Side-chain swaps in a minibinder against a Streptomyces acetyltransferase

A tyrosine on an exposed β-strand marks this site on the target, a Streptomyces acetyltransferase, offering a partner both an aromatic ring and backbone hydrogen bonds. All structures and binding effects described here are computed, not measured.

Target sequence: MTTAATETVIRTKTGEIVTITRADVAVAALDTPDYTAHGRNDFWVMADIGGRLIPVVTLMRAVLGDRDPHNTNDAEVKFRELGFRIFMTRLYDENGRPVTLPNDRTRGAKP

Starting binder, 76 residues: SPGTRVAVASESPLSDDEVAAIARAGTALLPELEALPDPDDRIRTREMRLPSGLYRVTFELDDARKVIDAYVRRLN

Predicted structure:
Amino acid sequence: MTTAATETVIRTKTGEIVTITRADVAVAALDTPDYTAHGRNDFWVMADIGGRLIPVVTLMRAVLGDRDPHNTNDAEVKFRELGFRIFMTRLYDENGRPVTLPNDRTRGAKP
Amino acid sequence: SPGTRVAVASESPLSDDEVAAIARAGTALLPELEALPDPDDRIRTREMRLPSGLYRVTFELDDARKVIDAYVRRLN
């Protein structure tokens, strides 16, 4: 079954239910810079928007403006419901072994 | 060697051995990609037969960050 939904809904952190469409996502993507996973994490989920790979959490925040989704895991699910292709990105060394970045428990990365 | 890393982006699940083959293919392209004078030309595409299927893999070198992006798309 390949039928994608024309719209879906996502709950924000404050409890709001926001209806989003594929068009909303495409517009938001225009203002979102391209991203490569190798600069931040050893694992990253991205959506393919018109040939550009954009991290799903970054893209969903752009769709929602200044609002956060209730659960960041919903971003991947909702973009799949809208029919966007989802890519899993992982970082590997020159020998093809997975790179595991150190878990640095510094949680102070909020500006 | 500090080793250029490979960021493998795949829509399809790949086994560890399949990903390793892709990563090694990207690393093998590194001298060719580095030799190209225009950074915008540092991209190569290969068809790779792997146990799970036939794939088109596009490798793009970001020399400033020493990473090859490998974009994996299934053909069959």
């Amino acid at each position: 079954m390949t039928t994608a939904a024309t719209e879906t809904v996502i709950r924000t952190k404050t409890g709001e239910i926001v209806t989003i469409t594929r068009a909303d996502v495409a517009v938001a993507a225009l203002d979102t810079p391209d991203y490569t996973a190798h600069g931040r994490n050893d694992f990253w989920v991205m959506a393919d928007i018109g040939g550009r790979l954009i991290p799903v959490v970054t893209l969903m925040r752009a769709v929602l403006g200044d609002r956060d989704p209730h659960n960041t895991n919903d971003a991947e699910v909702k973009f799949r419901e809208l029919g966007f292709r989802i890519f899993m990105t992982r970082l590997y060394d020159e020998n093809g072994r997975p790179v595991t970045l150190p878990n640095d428990r510094t949680r102070g990365a909020k500006p | 060697s500090p080793g250029t890393r490979v960021a493998v982006a795949s829509e399809s699940p790949l086994s560890d051995d399949e990903v390793a083959a892709i990563a090694r293919a990207g690393t093998a392209l590194l001298p060719e990609l580095e030799a190209l004078p225009d950074p915008d030309d540092r991209i190569r595409t290969r068809e790779m037969r792997l146990p799970s299927g036939l794939y088109r893999v596009t490798f793009e070198l970001d020399d400033a960050r020493k990473v090859i992006d490998a974009y994996v798309r299934r053909l069959n």

That tyrosine is target Tyr92. The binder's first strand runs beside it, with binder Val6, Val8 and Ser10 pairing backbone to backbone with target Tyr92, Arg90 and Met88. Each trial alters the working design, the best so far, which begins as the starting binder.

Trial 1. What happens with S10F in the first strand, R65S in a loop and R73L in the fourth strand?

Result: The variant is predicted to bind far worse, with no reliable placement on the target. Binder Ser10 had paired with target Met88, and binder Arg65 had touched target Thr36 and His38. Removing binder Arg73 from beside target Arg85 might ease repulsion, but the three effects cannot be separated.

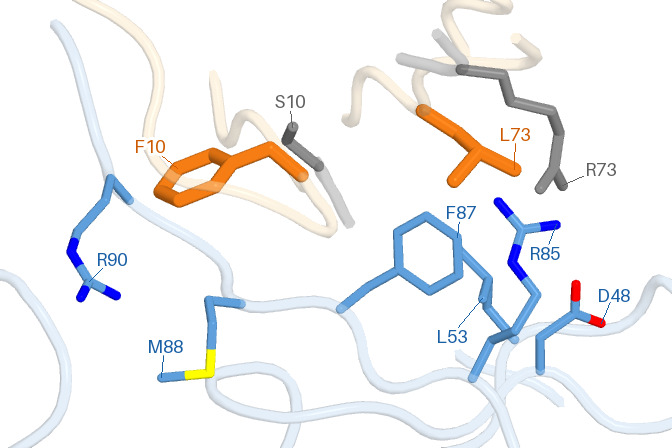
S10F and R73L, with old side chains gray, new ones orange, and target residues including Arg85, Phe87 and Met88 blue. Throughout, dashed lines are the polar contacts of just the one model drawn; the text counts only contacts that most of the models share.

Trial 2. How do A9L in the first strand, T27H in the first helix and D62Y in the third strand fare?

Result: Together they are predicted to impair binding. Beforehand, binder Ala9 rests on target Thr89, binder Thr27 rests on target Glu94, and binder Asp62 has no lasting contact. The new pose is too uncertain to explain the loss.

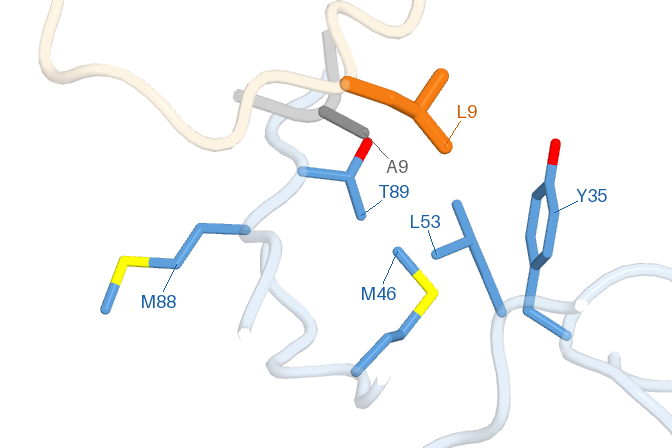
A9L among target Tyr35, Met46, Leu53 and Thr89.

Trial 3. What does T27H do alone?

Result: It comes out behind in the prediction. The histidine adds a hydrogen bond to target Glu94, and binder Asp69 gains one to target Tyr35. However, binder Gly3 loses its bond to Glu94 and binder Arg65 stops packing against target His38, which may outweigh the gains.

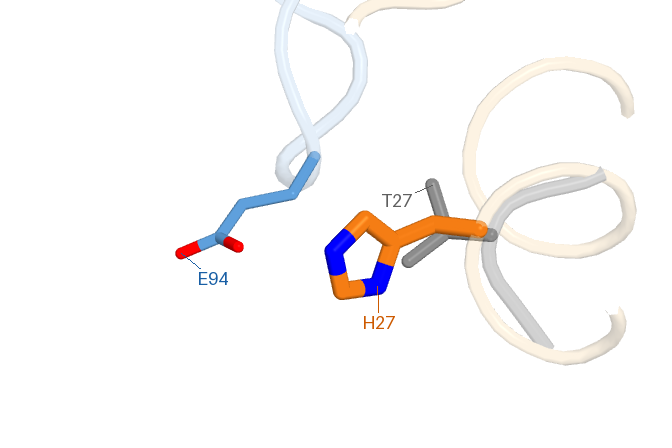
T27H beside target Glu94.

Trial 4. What follows from V8D, in the first strand?

Result: Predicted binding is far worse, and no dependable pose emerges. Binder Val8 had paired with target Arg90 while lying against target Tyr92. Aspartate favors strands less than valine and is costly to bury, so it probably undermines both roles.

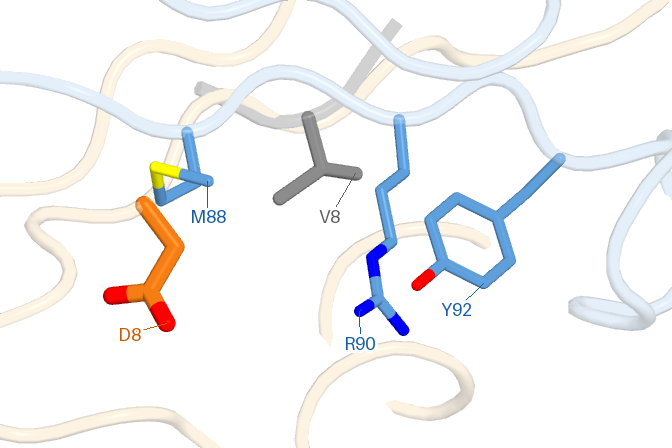
V8D overlaid on the working design's pose, with target Met88, Arg90 and Tyr92.

Trial 5. How does A23Q in the first helix compare?

Result: It is predicted to bind worse. Binder Ala23 only grazes the target, whereas glutamine hydrogen-bonds to the backbone of target Asp93, Glu94 and Gly96. Binder Arg5 and Arg65 lose their packing against target Val99 and His38, so fitting the longer side chain may carry a cost elsewhere.

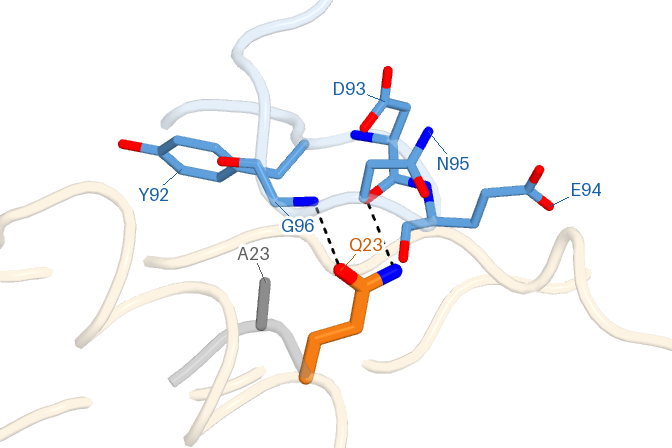
A23Q near target Asp93, Glu94 and Gly96.

Trial 6. What comes of P2Y in the opening loop, V19Y in the first helix and R73W?

Result: Predicted binding is about the same. Binder Tyr19 keeps valine's contact with target Tyr92, adding target Arg90 and a hydrogen bond to the Met88 backbone. Binder Trp73 replaces a like-charge encounter with packing against target Leu53 and Phe87, while binder Tyr2 merely brushes target Arg40. The pose shifts, and losses such as binder Tyr71 leaving target Leu53 may cancel the gains.

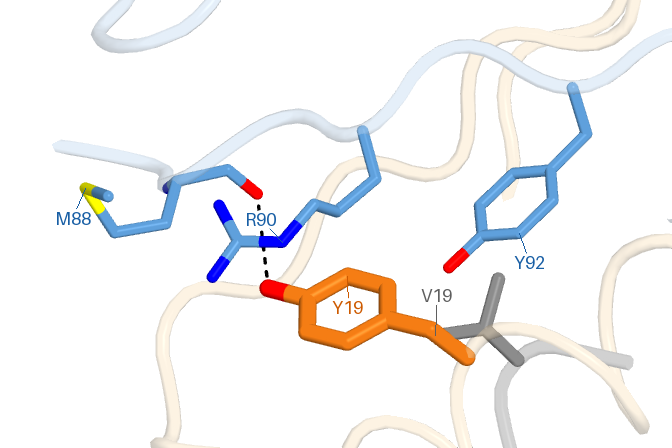
V19Y with target Met88, Arg90 and Tyr92.

Trial 7. What is the effect of pairing A9Y with T27R?

Result: The pair comes out roughly level in the prediction. Binder Tyr9 extends alanine's contact with target Thr89 to Met46 and Leu53, and binder Arg27 bonds to the backbone of target Glu94. Perhaps offsetting this, binder Gly3 loses its bond to Glu94 and binder Arg5 leaves target Val99.

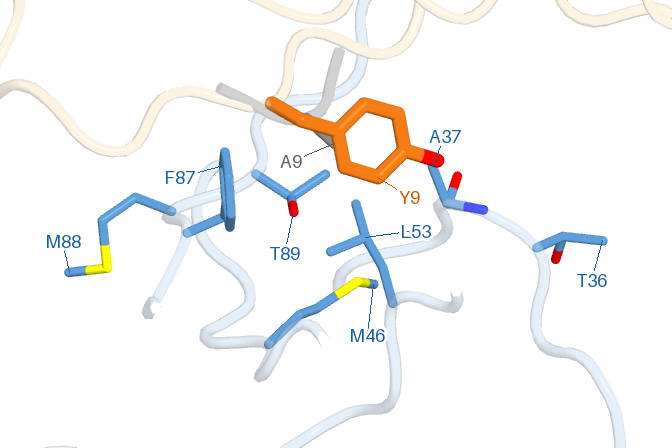
A9Y among target Met46, Leu53, Phe87 and Thr89.

Trial 8. How does the binder respond to A9G and V19T?

Result: These swaps are predicted to impair binding. Binder Gly9 only skims target Thr89, where alanine had packed. Binder Thr19 adds a hydrogen bond to target Tyr92. Lost packing and a more flexible strand are plausible causes, though neither swap is tested alone.

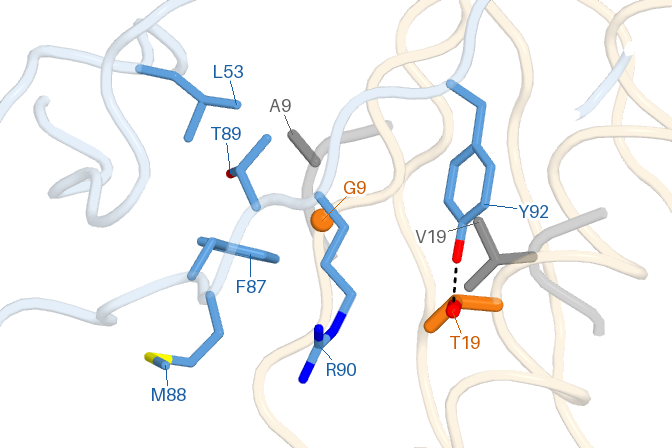
A9G and V19T with target Phe87, Thr89 and Tyr92.

Trial 9. What about V8T, with E11D in a loop and D69P in the fourth strand?

Result: The variant falls far behind in the prediction and has no trustworthy pose. Threonine brings polarity to the contact with target Tyr92, aspartate shortens the side chain that formed a salt bridge with target Arg85, and proline tends to break strands. Any of these could contribute.

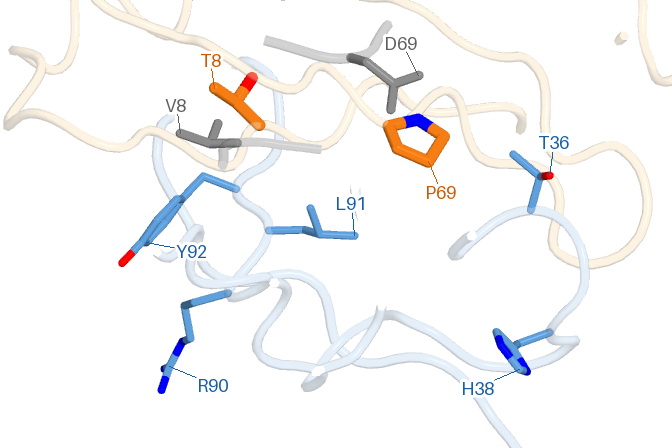
V8T and D69P with target Thr36, His38, Arg90 and Tyr92.

Trial 10. Where do A7T and A9L in the first strand, plus R65H, leave the binder?

Result: It is predicted to bind worse. Binder Thr7 settles against target Thr89, which alanine only grazed, and binder Leu9 reaches target Leu53. Binder His65 loses arginine's contacts with target Thr36 and His38, a possible but unproven cause.

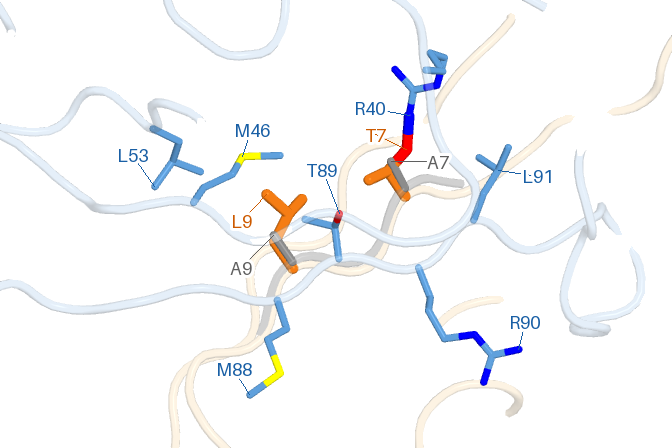
A9L and A7T near target Leu53, Thr89 and Leu91.

Trial 11. What happens when V8N accompanies R73Y?

Result: Predicted binding drops steeply, leaving the pose unresolved. Tyrosine removes the like charge near target Arg85, but asparagine takes away valine's nonpolar surface beside target Tyr92. Every polar replacement of binder Val8 so far accompanies a large loss, although only V8D isolates the position.

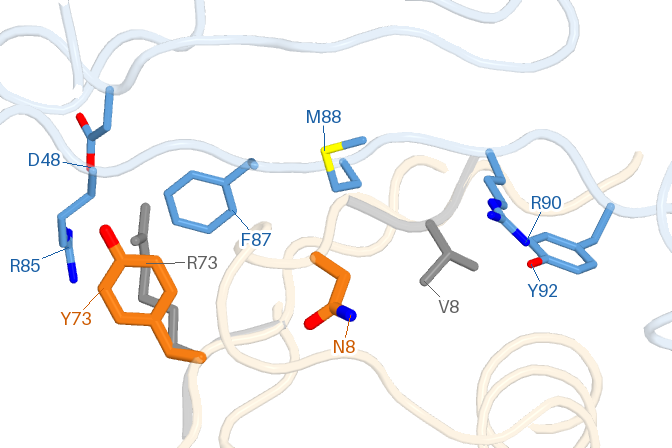
V8N and R73Y overlaid on the working design's pose, with target Arg85, Phe87, Arg90 and Tyr92.

Trial 12. How does A9R fare by itself?

Result: It comes out behind in the prediction, without a reliable pose. Binder Ala9 sits on target Thr89 near the nonpolar Met46 and Leu53, surroundings that probably suit a charge poorly.

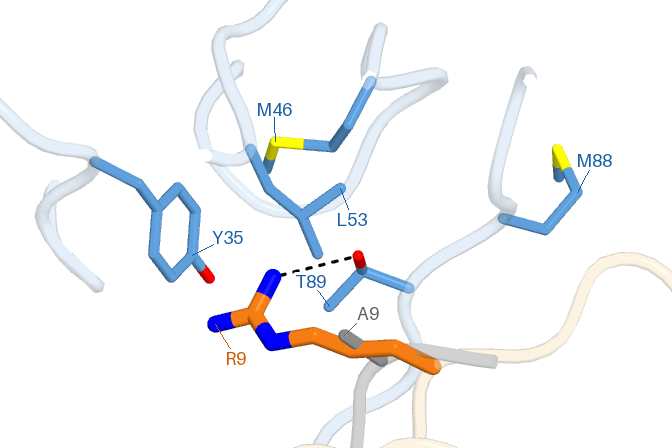
A9R among target Tyr35, Met46, Leu53 and Thr89.

Trial 13. How does V19W fare by itself?

Result: It is predicted to improve binding and enters the working design. Where valine lay against target Tyr92 alone, tryptophan spreads over Met88, Thr89, Arg90 and Tyr92. Covering more of the target strand apparently outweighs the packing lost by binder Arg5, Ala9 and Arg65. Tyrosine also extended this contact in trial 6, but its companion swaps obscure the comparison.

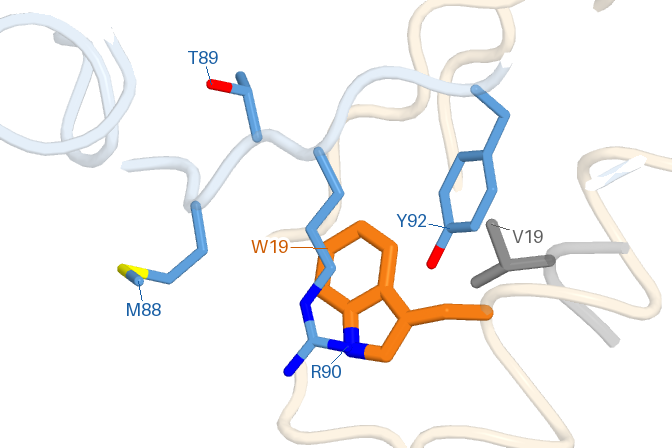
V19W with target Met88, Thr89, Arg90 and Tyr92.

Trial 14. What do A9I and T27R do together?

Result: The variant is predicted to bind better, and both swaps are kept. Binder Ala9 had come to rest on target Phe87, and isoleucine adds Tyr35, Met46 and Thr89. Its branched, nonpolar side chain plausibly suits both the strand and this patch. Binder Arg27 bonds to the backbone of target Asp93 and Glu94, which threonine only brushed, while binder Trp19 comes off target Tyr92. Neither swap can be credited alone.

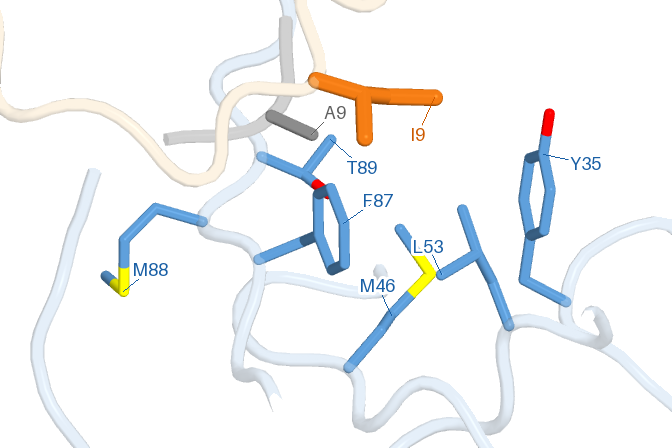
A9I among target Tyr35, Met46, Phe87 and Thr89.

Trial 15. What follows from P2Y, with R5Y in the first strand and Y71F in the fourth?

Result: This set comes out ahead in the prediction and joins the working design. Binder Tyr5 keeps arginine's contacts with target Leu91, Tyr92 and Asp93 and adds Arg40 and Val99. Target Arg40 also meets binder Tyr2 and bonds to the backbones of binder Gly3 and Lys66. Binder Phe71 gives up a hydrogen bond to target Tyr35. Aromatic rings pack well against arginine, so enclosing Arg40 may explain the joint gain.

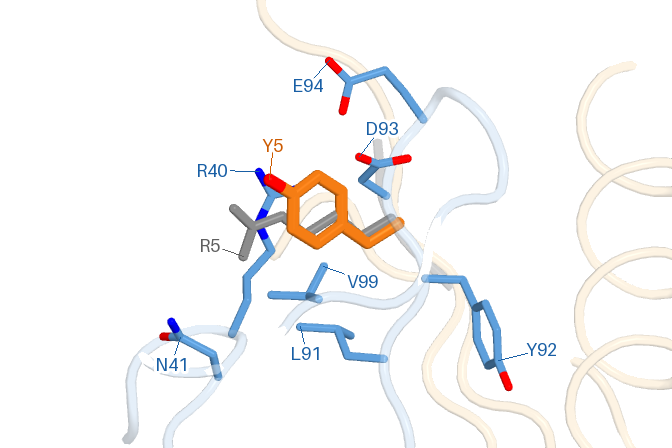
R5Y with target Arg40, Leu91, Tyr92, Asp93 and Val99.

Trial 16. What does G3H do in the opening loop?

Result: Predicted binding is essentially unchanged, and glycine stays. Histidine trades the backbone bond to target Arg40 for a glancing contact with target Glu94, and binder Tyr2 leaves Arg40. This suggests that those loop contacts are dispensable.

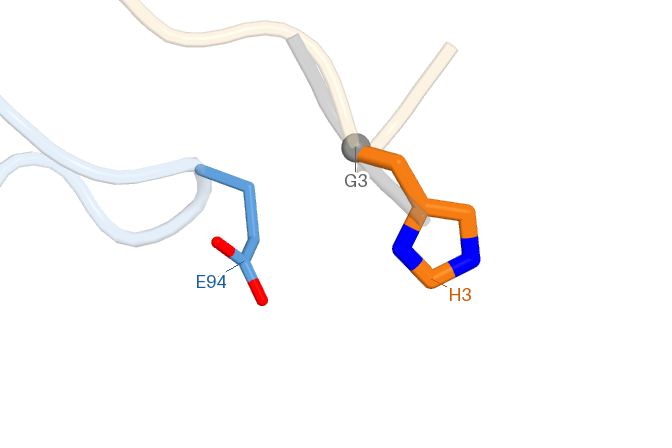
G3H beside target Glu94.

The best design overall is that of trial 15, carrying P2Y, R5Y, A9I, V19W, T27R and Y71F. It is predicted to bind far better than the start, with a confidently modelled interface.

Final sequence: SYGTYVAVISESPLSDDEWAAIARAGRALLPELEALPDPDDRIRTREMRLPSGLYRVTFELDDARKVIDAFVRRLN

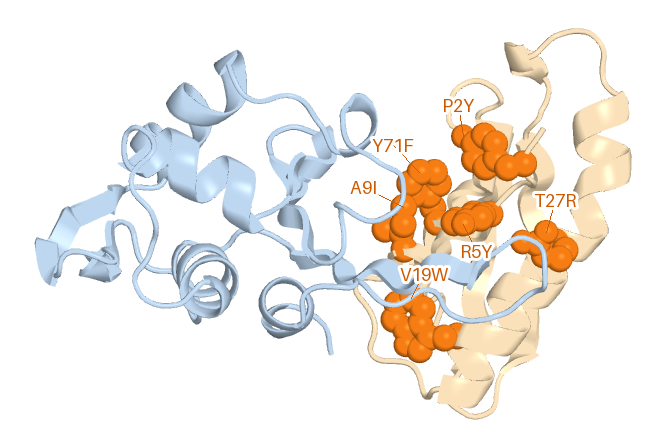
The final complex, with the target pale blue, the binder pale orange and side chains that differ from the start as orange spheres.

The predictions favor a binder that pairs with the target's exposed strand through positions 6, 8 and 10, with nonpolar valine at 8 against target Tyr92. A broad aromatic at binder position 19, over target Met88 and Arg90, is the only gain traced to a single swap. In combination, they also favor isoleucine at 9 for the nonpolar patch, arginine at 27 for the backbone of target Asp93 and Glu94, and tyrosine at 5 near target Arg40 and Leu91. Binder Glu11 and Asp16 supply modelled salt bridges to target Arg85 and Arg90.

The predictions disfavor polar residues at binder position 8, arginine at 9, glutamine at 23, histidine at 27 and possibly glycine or proline within the interface strands. An added hydrogen bond does not ensure better predicted binding, particularly when other contacts are lost along the way.